Researcher: What surface does the binder cover on our target, the major sperm protein from Rhabditida?

Modeller: A patch of strands and adjoining loops, with many charged side chains and some aromatic rings and prolines. All structures and outcomes here are computed predictions, not assay measurements.

Researcher: The target sequence is MKFTSSASERNFLLRIEPRDKLTFTGDVTGEIHTIIKLTNKSDSRQAFKIKCTRNDLFRIRPATGILDYGQTIRIDITYKCVNNQVPESDRHHFGIYHIPAPEGATCAGAWAEHYGPPQGELRMKVFFQNAKERSPSKNSNENANAENSNSKKTGINEA

The starting design, a 63-residue minibinder, is MSFFDRFSREEKYELYEILDDLYDELMEEDEENQGSDRERYRRNRKIRAILFRLMDSLNDYDQ

The two are predicted to dock like this:
């Protein structure tokens, strides 16, 4: 099944970063952290909910919440390899869903009272990129500046 | 606490995939048939709502 395309977006009113896919870069046999940012670009208060294909591989914090007009929230995503088996890229996805949240409603209340499928939704495909040695923070002038800012080894790793 | 806690993790993942595939198929069908069959459109929306709630129950609440 192909997911995560503008054609499959139905009235998705949130701005999302990253937009099309979520890539976990790092030691794919271990644990990798990344972030999704959601911004409510609609003209109404929104309740969101995020689902994933396997909750033993991915943890979503927070997985639900309320976004007021123009509010941005950071969603912390953790991938953790299970049984030393790295999943294939494009095998899993996240679903991001939202509905209007009436004034005064809690997130759970808004979802419980909502009729029908979500107002808007987006699917985000998951990709893995194994990267054991990383791009140090080196830039063009690693050396030209480095003579000074060099305590170089300090500049290479950022954490 | 969830009805689905009586299933193994693998069973829950397989079920999630089946429900999600069906959800997606119904959504595509509605985009193509929306103007030609209103009763089918309404039925499909009800089914998608049910599928969404089932998929929601398969996820861990603490996520």
């Amino acid at each position: 099944m192909k997911f995560t395309s503008s054609a499959s977006e139905r009235n998705f009113l949130l701005r999302i970063e990253p937009r099309d896919k979520l890539t976990f870069t790092g030691d794919v046999t271990g644990e990798i952290h990344t972030i999704i940012k959601l911004t409510n670009k609609s003209d109404s208060r929104q309740a969101f909910k995020i689902k994933c294909t396997r909750n033993d591989l991915f943890r979503i914090r927070p997985a639900t919440g309320i976004l007021d007009y123009g509010q941005t929230i950071r969603i912390d995503i953790t991938y953790k390899c299970v049984n030393n088996q790295v999943p294939e890229s494009d095998r899993h996805h996240f679903g991001i869903y939202h509905i209007p949240a009436p004034e005064g409603a809690t997130c759970a209340g808004a979802w419980a009272e909502h009729y029908g499928p979500p107002q808007g939704e987006l699917r985000m495909k998951v990709f893995f990129q194994n990267a054991k040695e990383r791009s140090p923070s080196k830039n063009s002038n690693e050396n030209a500046n480095a003579e000074n800012s060099n305590s170089k080894k300090t500049g290479i790793n950022e954490a | 606490m969830s009805f689905f806690d009586r299933f193994s993790r693998e069973e829950k993942y397989e079920l999630y995939e089946i429900l999600d595939d069906l959800y997606d198929e119904l959504m595509e069908e509605d985009e193509e048939n929306q103007g030609s069959d209103r009763e089918r459109y309404r039925r499909n929306r009800k089914i998608r709502a049910i599928l969404f709630r089932l998929m929601d129950s398969l996820n861990d609440y603490d996520q």

Each variant is built on and compared with the best design so far, the incumbent. Do tyrosine 13 to phenylalanine and phenylalanine 52 to tryptophan make a weaker binder?

Modeller: No, a stronger one is predicted, and it becomes the incumbent. In the binder's first helix, Phe13 still lies against target Arg54 and Asp56, though without tyrosine's hydrogen bonds. In the second helix, Trp52 keeps the old ring's target neighbours: Lys49, Lys51, Tyr97, Trp111 and Pro118. The larger ring may fill that site better, but either substitution could be responsible.

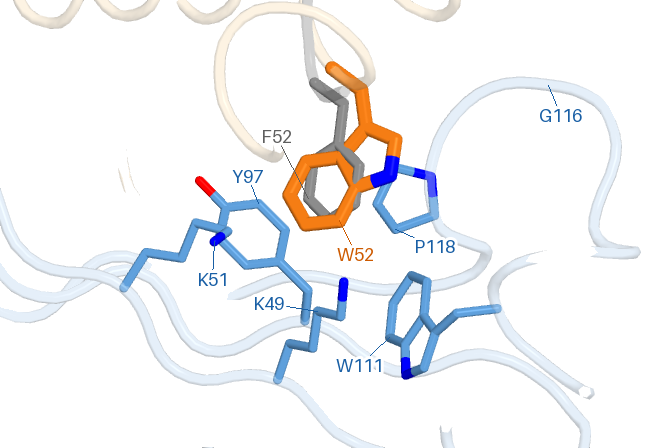
Phenylalanine 52 to tryptophan near target Lys49, Lys51, Tyr97 and Trp111, with the old side chain gray, the new one orange and target residues blue. Throughout, dashed lines are the polar contacts of just the one model drawn; only those that persist from model to model count as bonds in the text.

Researcher: In the model, do arginine 9 to lysine and glutamate 31 to glutamine tighten or loosen the complex?

Modeller: Neither; the modelled complex is about as tight, so the incumbent stays. Both sit in the first helix. Lys9 rests on target Asp56, which the arginine only grazed. Gln31 still touches target Arg10 but loses the salt bridge, which seems dispensable.

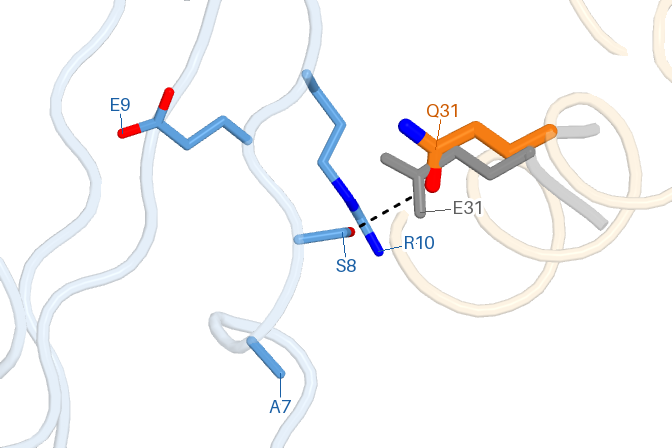
Glutamate 31 to glutamine beside target Glu9 and Arg10.

Researcher: So if I introduce arginine 45 to tryptophan and methionine 55 to leucine, does binding go down?

Modeller: No, predicted binding goes up, and both are carried forward. Along the second helix, Trp45 extends the arginine's contact with target Pro117 to Tyr115 and Gly116, plausibly because a flat ring lies well on that loop. Leu55 makes a backbone hydrogen bond to target Lys51, which methionine only brushed. Their contributions cannot be separated.

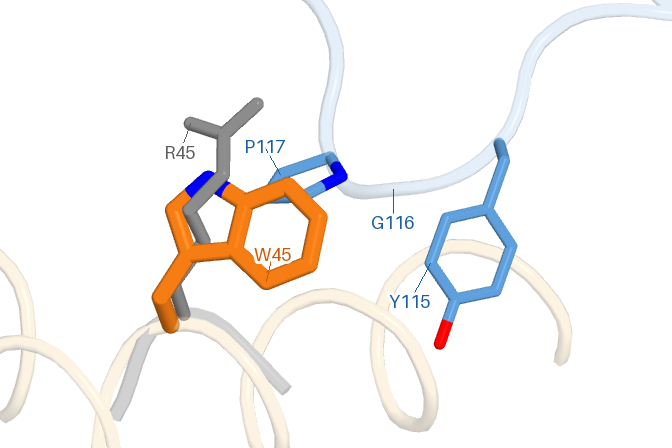
Arginine 45 to tryptophan by target Tyr115, Gly116 and Pro117.

Researcher: Would swapping the incumbent for the variant with aspartate 24 to tyrosine and glutamine 63 to asparagine improve our hit?

Modeller: No, it is a predicted setback. Tyr24, in the first helix, still touches target Arg123 but replaces a salt bridge with a bulky ring. The binder's last residue has no lasting contact in either form, so suspicion falls on the tyrosine.

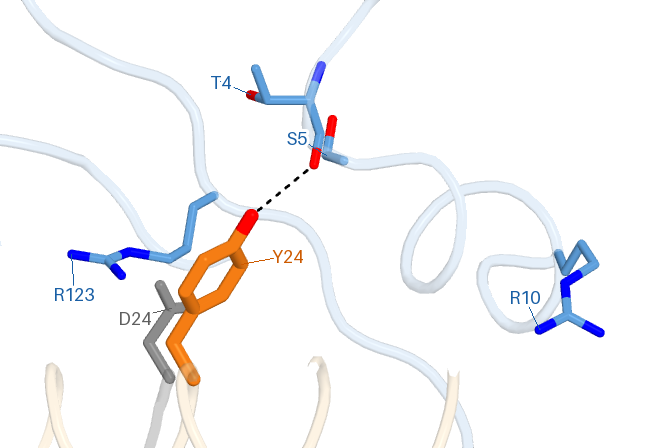
Aspartate 24 to tyrosine near target Arg10 and Arg123.

Researcher: Do arginine 9 to leucine and tryptophan 45 to phenylalanine weaken the binder?

Modeller: No, predicted binding is about the same, and the incumbent stands. Leu9 gives up the salt bridge that this incumbent's Arg9 makes with target Asp56. Phe45 loses target Tyr115 but still covers Gly116 and Pro117, so a smaller ring appears sufficient.

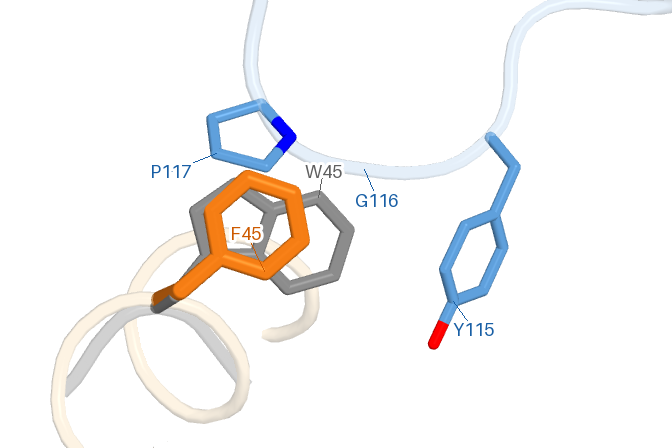
Tryptophan 45 to phenylalanine by target Tyr115, Gly116 and Pro117.

Researcher: Is the modelled complex tighter or looser with aspartate 20 to asparagine and glutamine 34 to asparagine?

Modeller: Looser in the model. Asp20, in the first helix, hydrogen-bonds to target His93 and forms a salt bridge with Arg123. Neutral Asn20 manages only a hydrogen bond to that arginine. Binder position 34, in a loop, makes no steady contact either way, so the lost charge is the likelier cause.

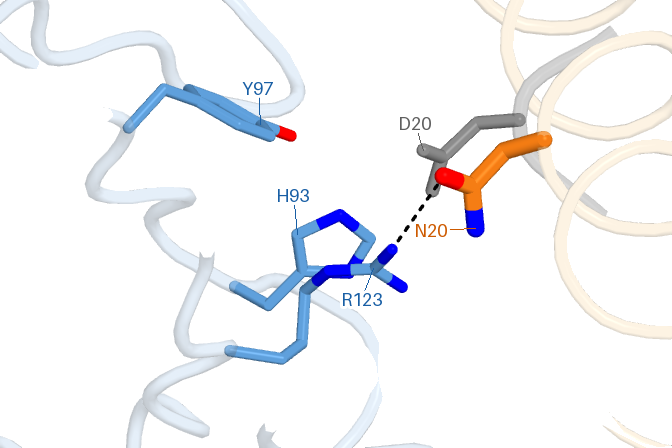
Aspartate 20 to asparagine near target His93, Tyr97 and Arg123.

Researcher: If I introduce leucine 55 to phenylalanine and tyrosine 61 to valine, does binding drop?

Modeller: Yes, predicted binding drops steeply. Phe55 presses on target Lys51 and Tyr97 but loses the backbone hydrogen bond. In the binder's tail, Tyr61 lies on target Arg59, Ile60 and Ala63, and the shorter valine lets go of them. Either crowding or the lost tail contact could be to blame.

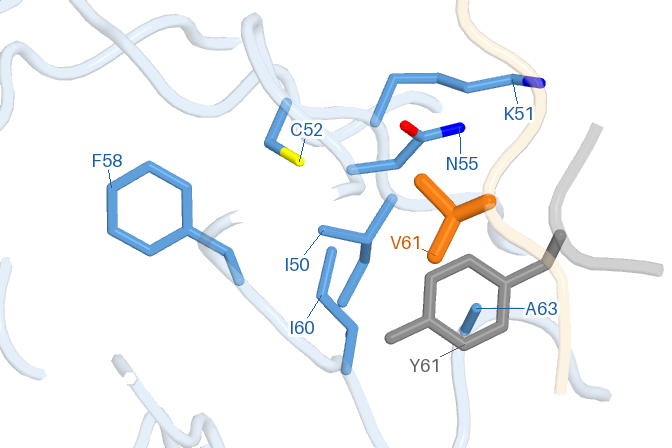
Tyrosine 61 to valine near target Phe58, Ile60 and Ala63.

Researcher: Would leucine 55 to aspartate with aspartate 60 to asparagine improve on the incumbent?

Modeller: No, the prediction is a severe setback, with no reliable placement of the binder. There are thus no new contacts to read. Binder Asp60, in the tail, only skims target Lys51 and Asn55, so I suspect the charge replacing the greasy Leu55.

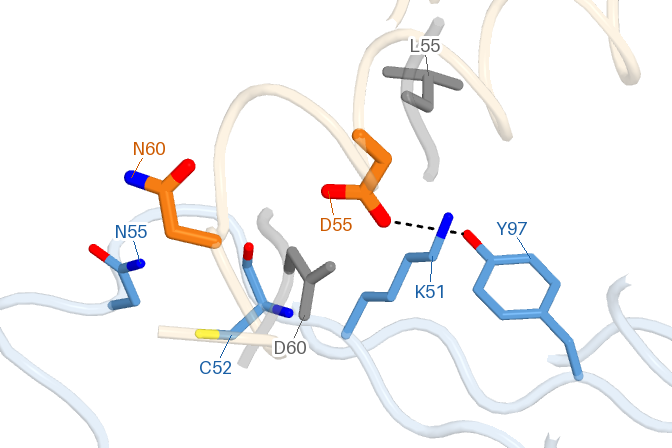
Leucine 55 to aspartate and aspartate 60 to asparagine near target Lys51, Asn55 and Tyr97.

Researcher: Do glutamate 17 to proline and tyrosine 23 to aspartate make a weaker binder?

Modeller: Yes, far weaker by prediction. Pro17 loses the salt bridge to target Arg91, and proline tends to disrupt a helix. Asp23 abandons tyrosine's packing on target Pro117 and Glu121 and its hydrogen bond to that glutamate, which may repel an acid. Binder Asp24 also parts from target Arg123.

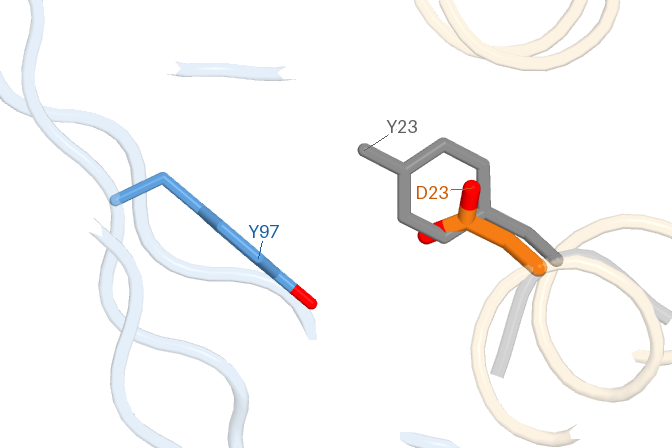
Tyrosine 23 to aspartate with target Tyr97, the old binder laid onto the new pose.

Researcher: Do tyrosine 16 to isoleucine and aspartate 56 to tyrosine tighten or loosen the modelled complex?

Modeller: They loosen it greatly, and the model finds no trustworthy arrangement. Tyr16, in the first helix, normally rests on target Lys51 and Thr53. The binder's Asp56, in the second, forms salt bridges with target Lys49 and Lys51, which tyrosine cannot do. Both substitutions may therefore undermine the hold around Lys51.

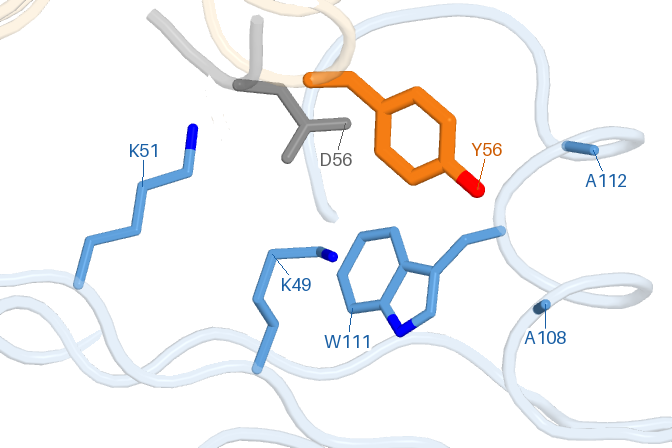
Aspartate 56 to tyrosine near target Lys49, Lys51 and Trp111.

Researcher: With phenylalanine 13 to lysine and glutamate 28 to alanine, does binding go down?

Modeller: Yes, it is predicted to fall. Lys13 still touches target Arg54 but leaves target Asp56 and brings like charges together, a probable cost. The salt bridge from binder Glu17 to target Arg91 also goes. Further along that helix, Ala28 only grazes target Arg10, and the glutamate had no steady partner.

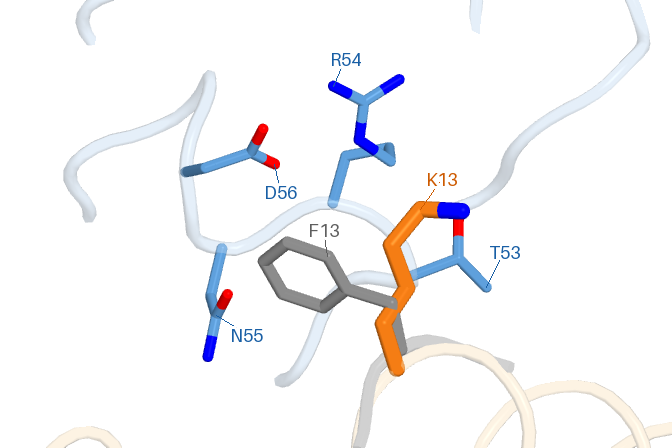
Phenylalanine 13 to lysine beside target Arg54 and Asp56.

Researcher: Would the variant with aspartate 20 to glutamate and tyrosine 61 to histidine improve our hit?

Modeller: No, the model ranks it below the incumbent. Glu20 keeps the bonds to target His93 and Arg123, though binder Asp24 stops packing on that arginine. His61 retains target Ile60 but trades Arg59 and Ala63 for Cys52 and Asn55. The contacts don't clearly explain the decline.

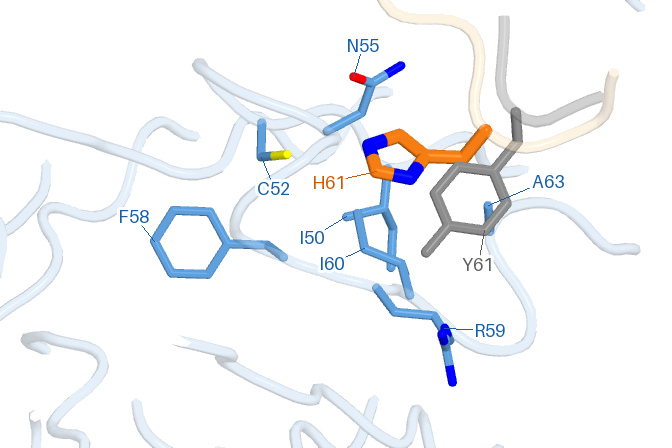
Tyrosine 61 to histidine near target Cys52, Asn55 and Ile60.

Researcher: Do phenylalanine 13 to tyrosine and tryptophan 52 to glutamate weaken the binder?

Modeller: Yes, the predicted weakening is drastic, and no dependable pose emerges. Tyr13 merely restores the starting residue, which points to Glu52. Despite the nearby lysines, an acid probably cannot replace a ring nestled against target Tyr97, Trp111, Pro117 and Pro118.

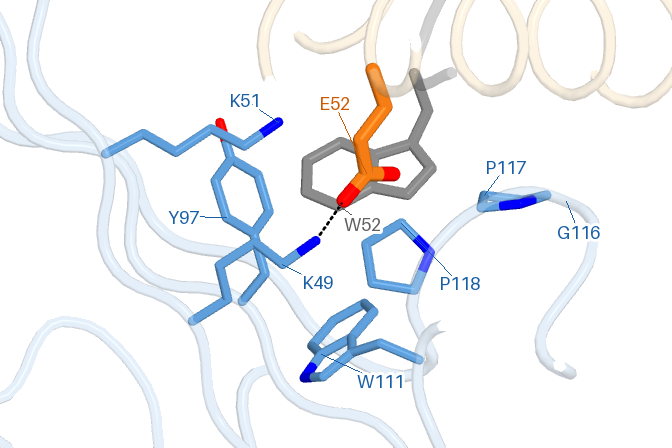
Tryptophan 52 to glutamate among target Lys49, Lys51, Tyr97 and Trp111.

Researcher: In the model, do glutamine 34 to asparagine and tryptophan 45 to glutamine tighten or loosen the complex?

Modeller: They loosen the modelled complex. Binder position 34 again makes no lasting contact. Gln45 hardly reaches target Pro117 and leaves Tyr115 and Gly116. Since phenylalanine was tolerated there, the missing ring is a reasonable explanation.

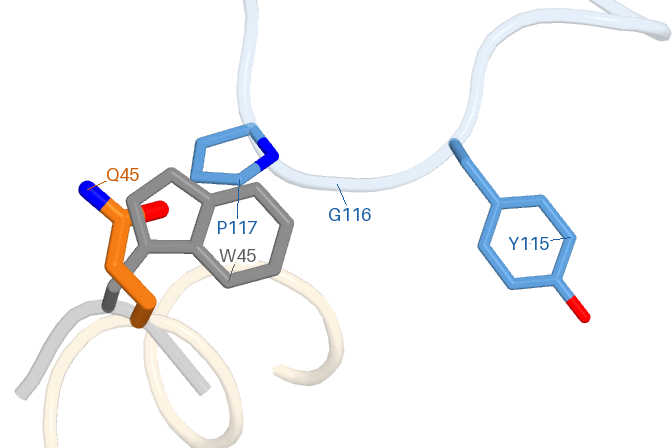
Tryptophan 45 to glutamine by target Tyr115, Gly116 and Pro117.

Researcher: So if I introduce tyrosine 16 to arginine and alanine 49 to glutamate, does binding go down?

Modeller: Yes, sharply in the prediction, which cannot place the binder with confidence. Arg16 would put positive charge where the ring meets target Lys51. Glu49 would need room where the second helix's small alanine sits on target Gly116. Both explanations are conjecture.

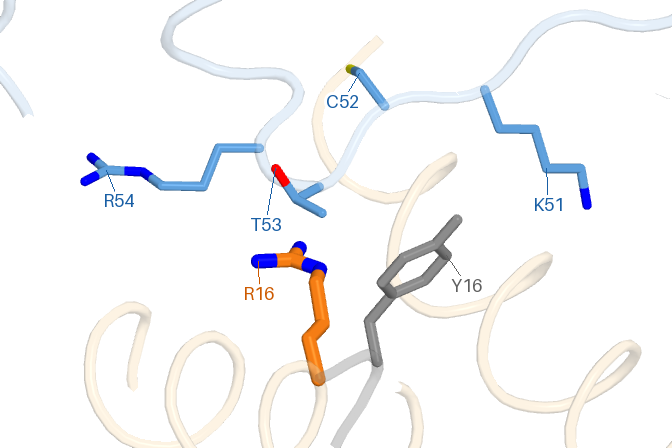
Tyrosine 16 to arginine near target Lys51, Thr53 and Arg54.

Researcher: Would arginine 9 to histidine with aspartate 24 to asparagine improve on the incumbent?

Modeller: No, it is predicted to be a lateral change, so the incumbent remains. His9 touches target Asp56 without a salt bridge, and Asn24 scarcely reaches target Arg123. Neither charge pair seems essential, which suggests the earlier Tyr24 suffered more from bulk than from lost charge.

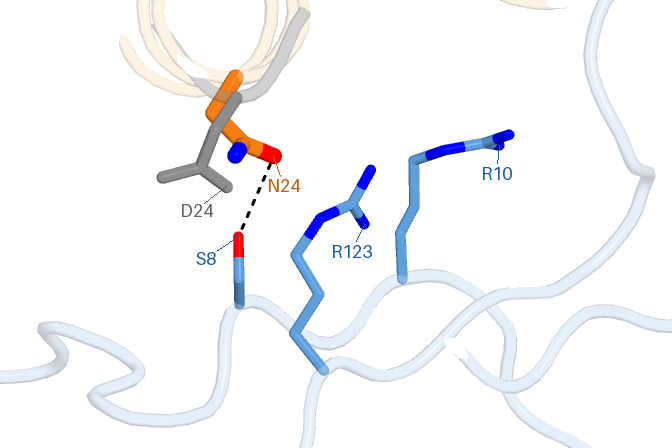
Aspartate 24 to asparagine near target Ser8, Arg10 and Arg123.

Researcher: Do aspartate 20 to tyrosine and arginine 48 to phenylalanine make a weaker binder?

Modeller: Yes, a much weaker one is expected. Tyr20 lies against target His93 and Arg123 and hydrogen-bonds to Tyr97, but forfeits the salt bridge. Phe48, in the second helix, touches target Pro117 as arginine did. Binder position 20 looks more responsible, though it is not isolated.

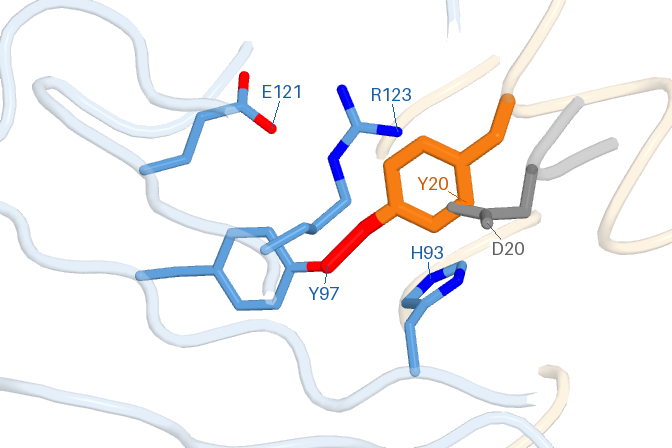
Aspartate 20 to tyrosine near target His93, Tyr97 and Arg123.

Researcher: Is the computed complex tighter or looser with aspartate 24 to tyrosine and glutamate 31 to tyrosine?

Modeller: The computed complex is looser. Tyr31, replacing a barely engaged glutamate, gains packing on target Ala7 and Ser8 and a hydrogen bond to Asn11. Tyr24 again rests on target Arg123 without a salt bridge. Its presence in both this and an earlier setback suggests a ring fits poorly there.

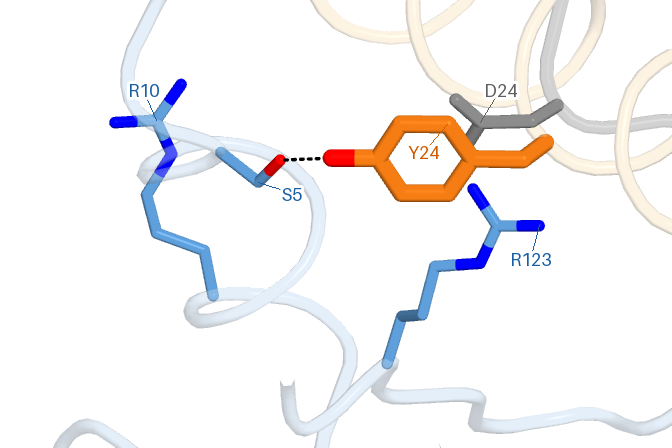
Aspartate 24 to tyrosine near target Ser5, Arg10 and Arg123.

Researcher: If I introduce glutamate 17 to valine and leucine 55 to tyrosine, does binding drop?

Modeller: Yes, predicted binding falls a long way. Val17 loses the salt bridge to target Arg91. Tyr55 packs against target Lys51 and Tyr97 and hydrogen-bonds to the latter, but, like phenylalanine, gives up the backbone bond to Lys51. A ring may be too large here, although the valine could share the blame.

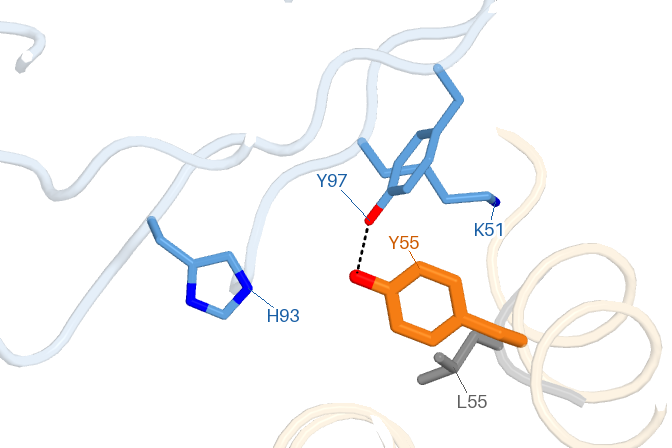
Leucine 55 to tyrosine near target Lys51, His93 and Tyr97.

Researcher: Which design is best overall?

Modeller: The incumbent carrying Phe13, Trp45, Trp52 and Leu55. It is predicted to bind better than the start, with a confidently modelled interface. Its sequence is MSFFDRFSREEKFELYEILDDLYDELMEEDEENQGSDRERYRRNWKIRAILWRLLDSLNDYDQ

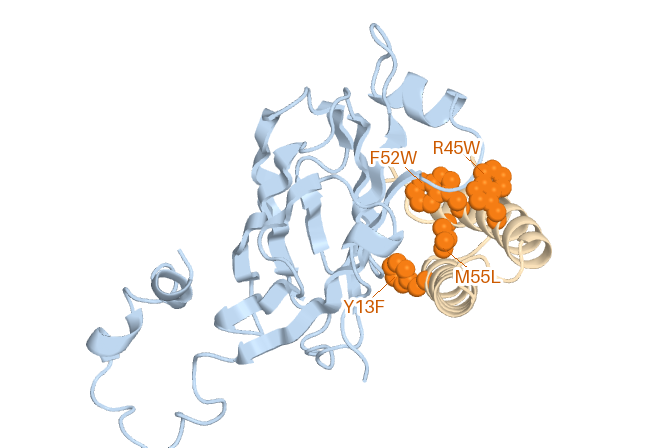
The whole final complex, with the target pale blue, the binder pale orange and side chains that differ from the start as orange spheres.

Researcher: What does this target want from a binder?

Modeller: Substitutions came in pairs, so single positions are inferences. The predictions favor aromatic rings at binder position 52, against target Tyr97 and Trp111, and at 45, over the Pro117 loop, with leucine at 55 and a small residue at 49. They favor keeping the binder's Phe13, Tyr16, Tyr23 and Tyr61 for packing. They also favor acids facing the target's positive charges: binder Glu17 at Arg91, Asp20 at Arg123, and Asp56 at Lys49 and Lys51.

On the binder, position 9 is permissive, and 24 and 31 tolerate amides. The predictions argue against rings at 20, 24 and 55, positive charge at 13 and 16, acids at 23, 49, 52 and 55, and proline within the first helix.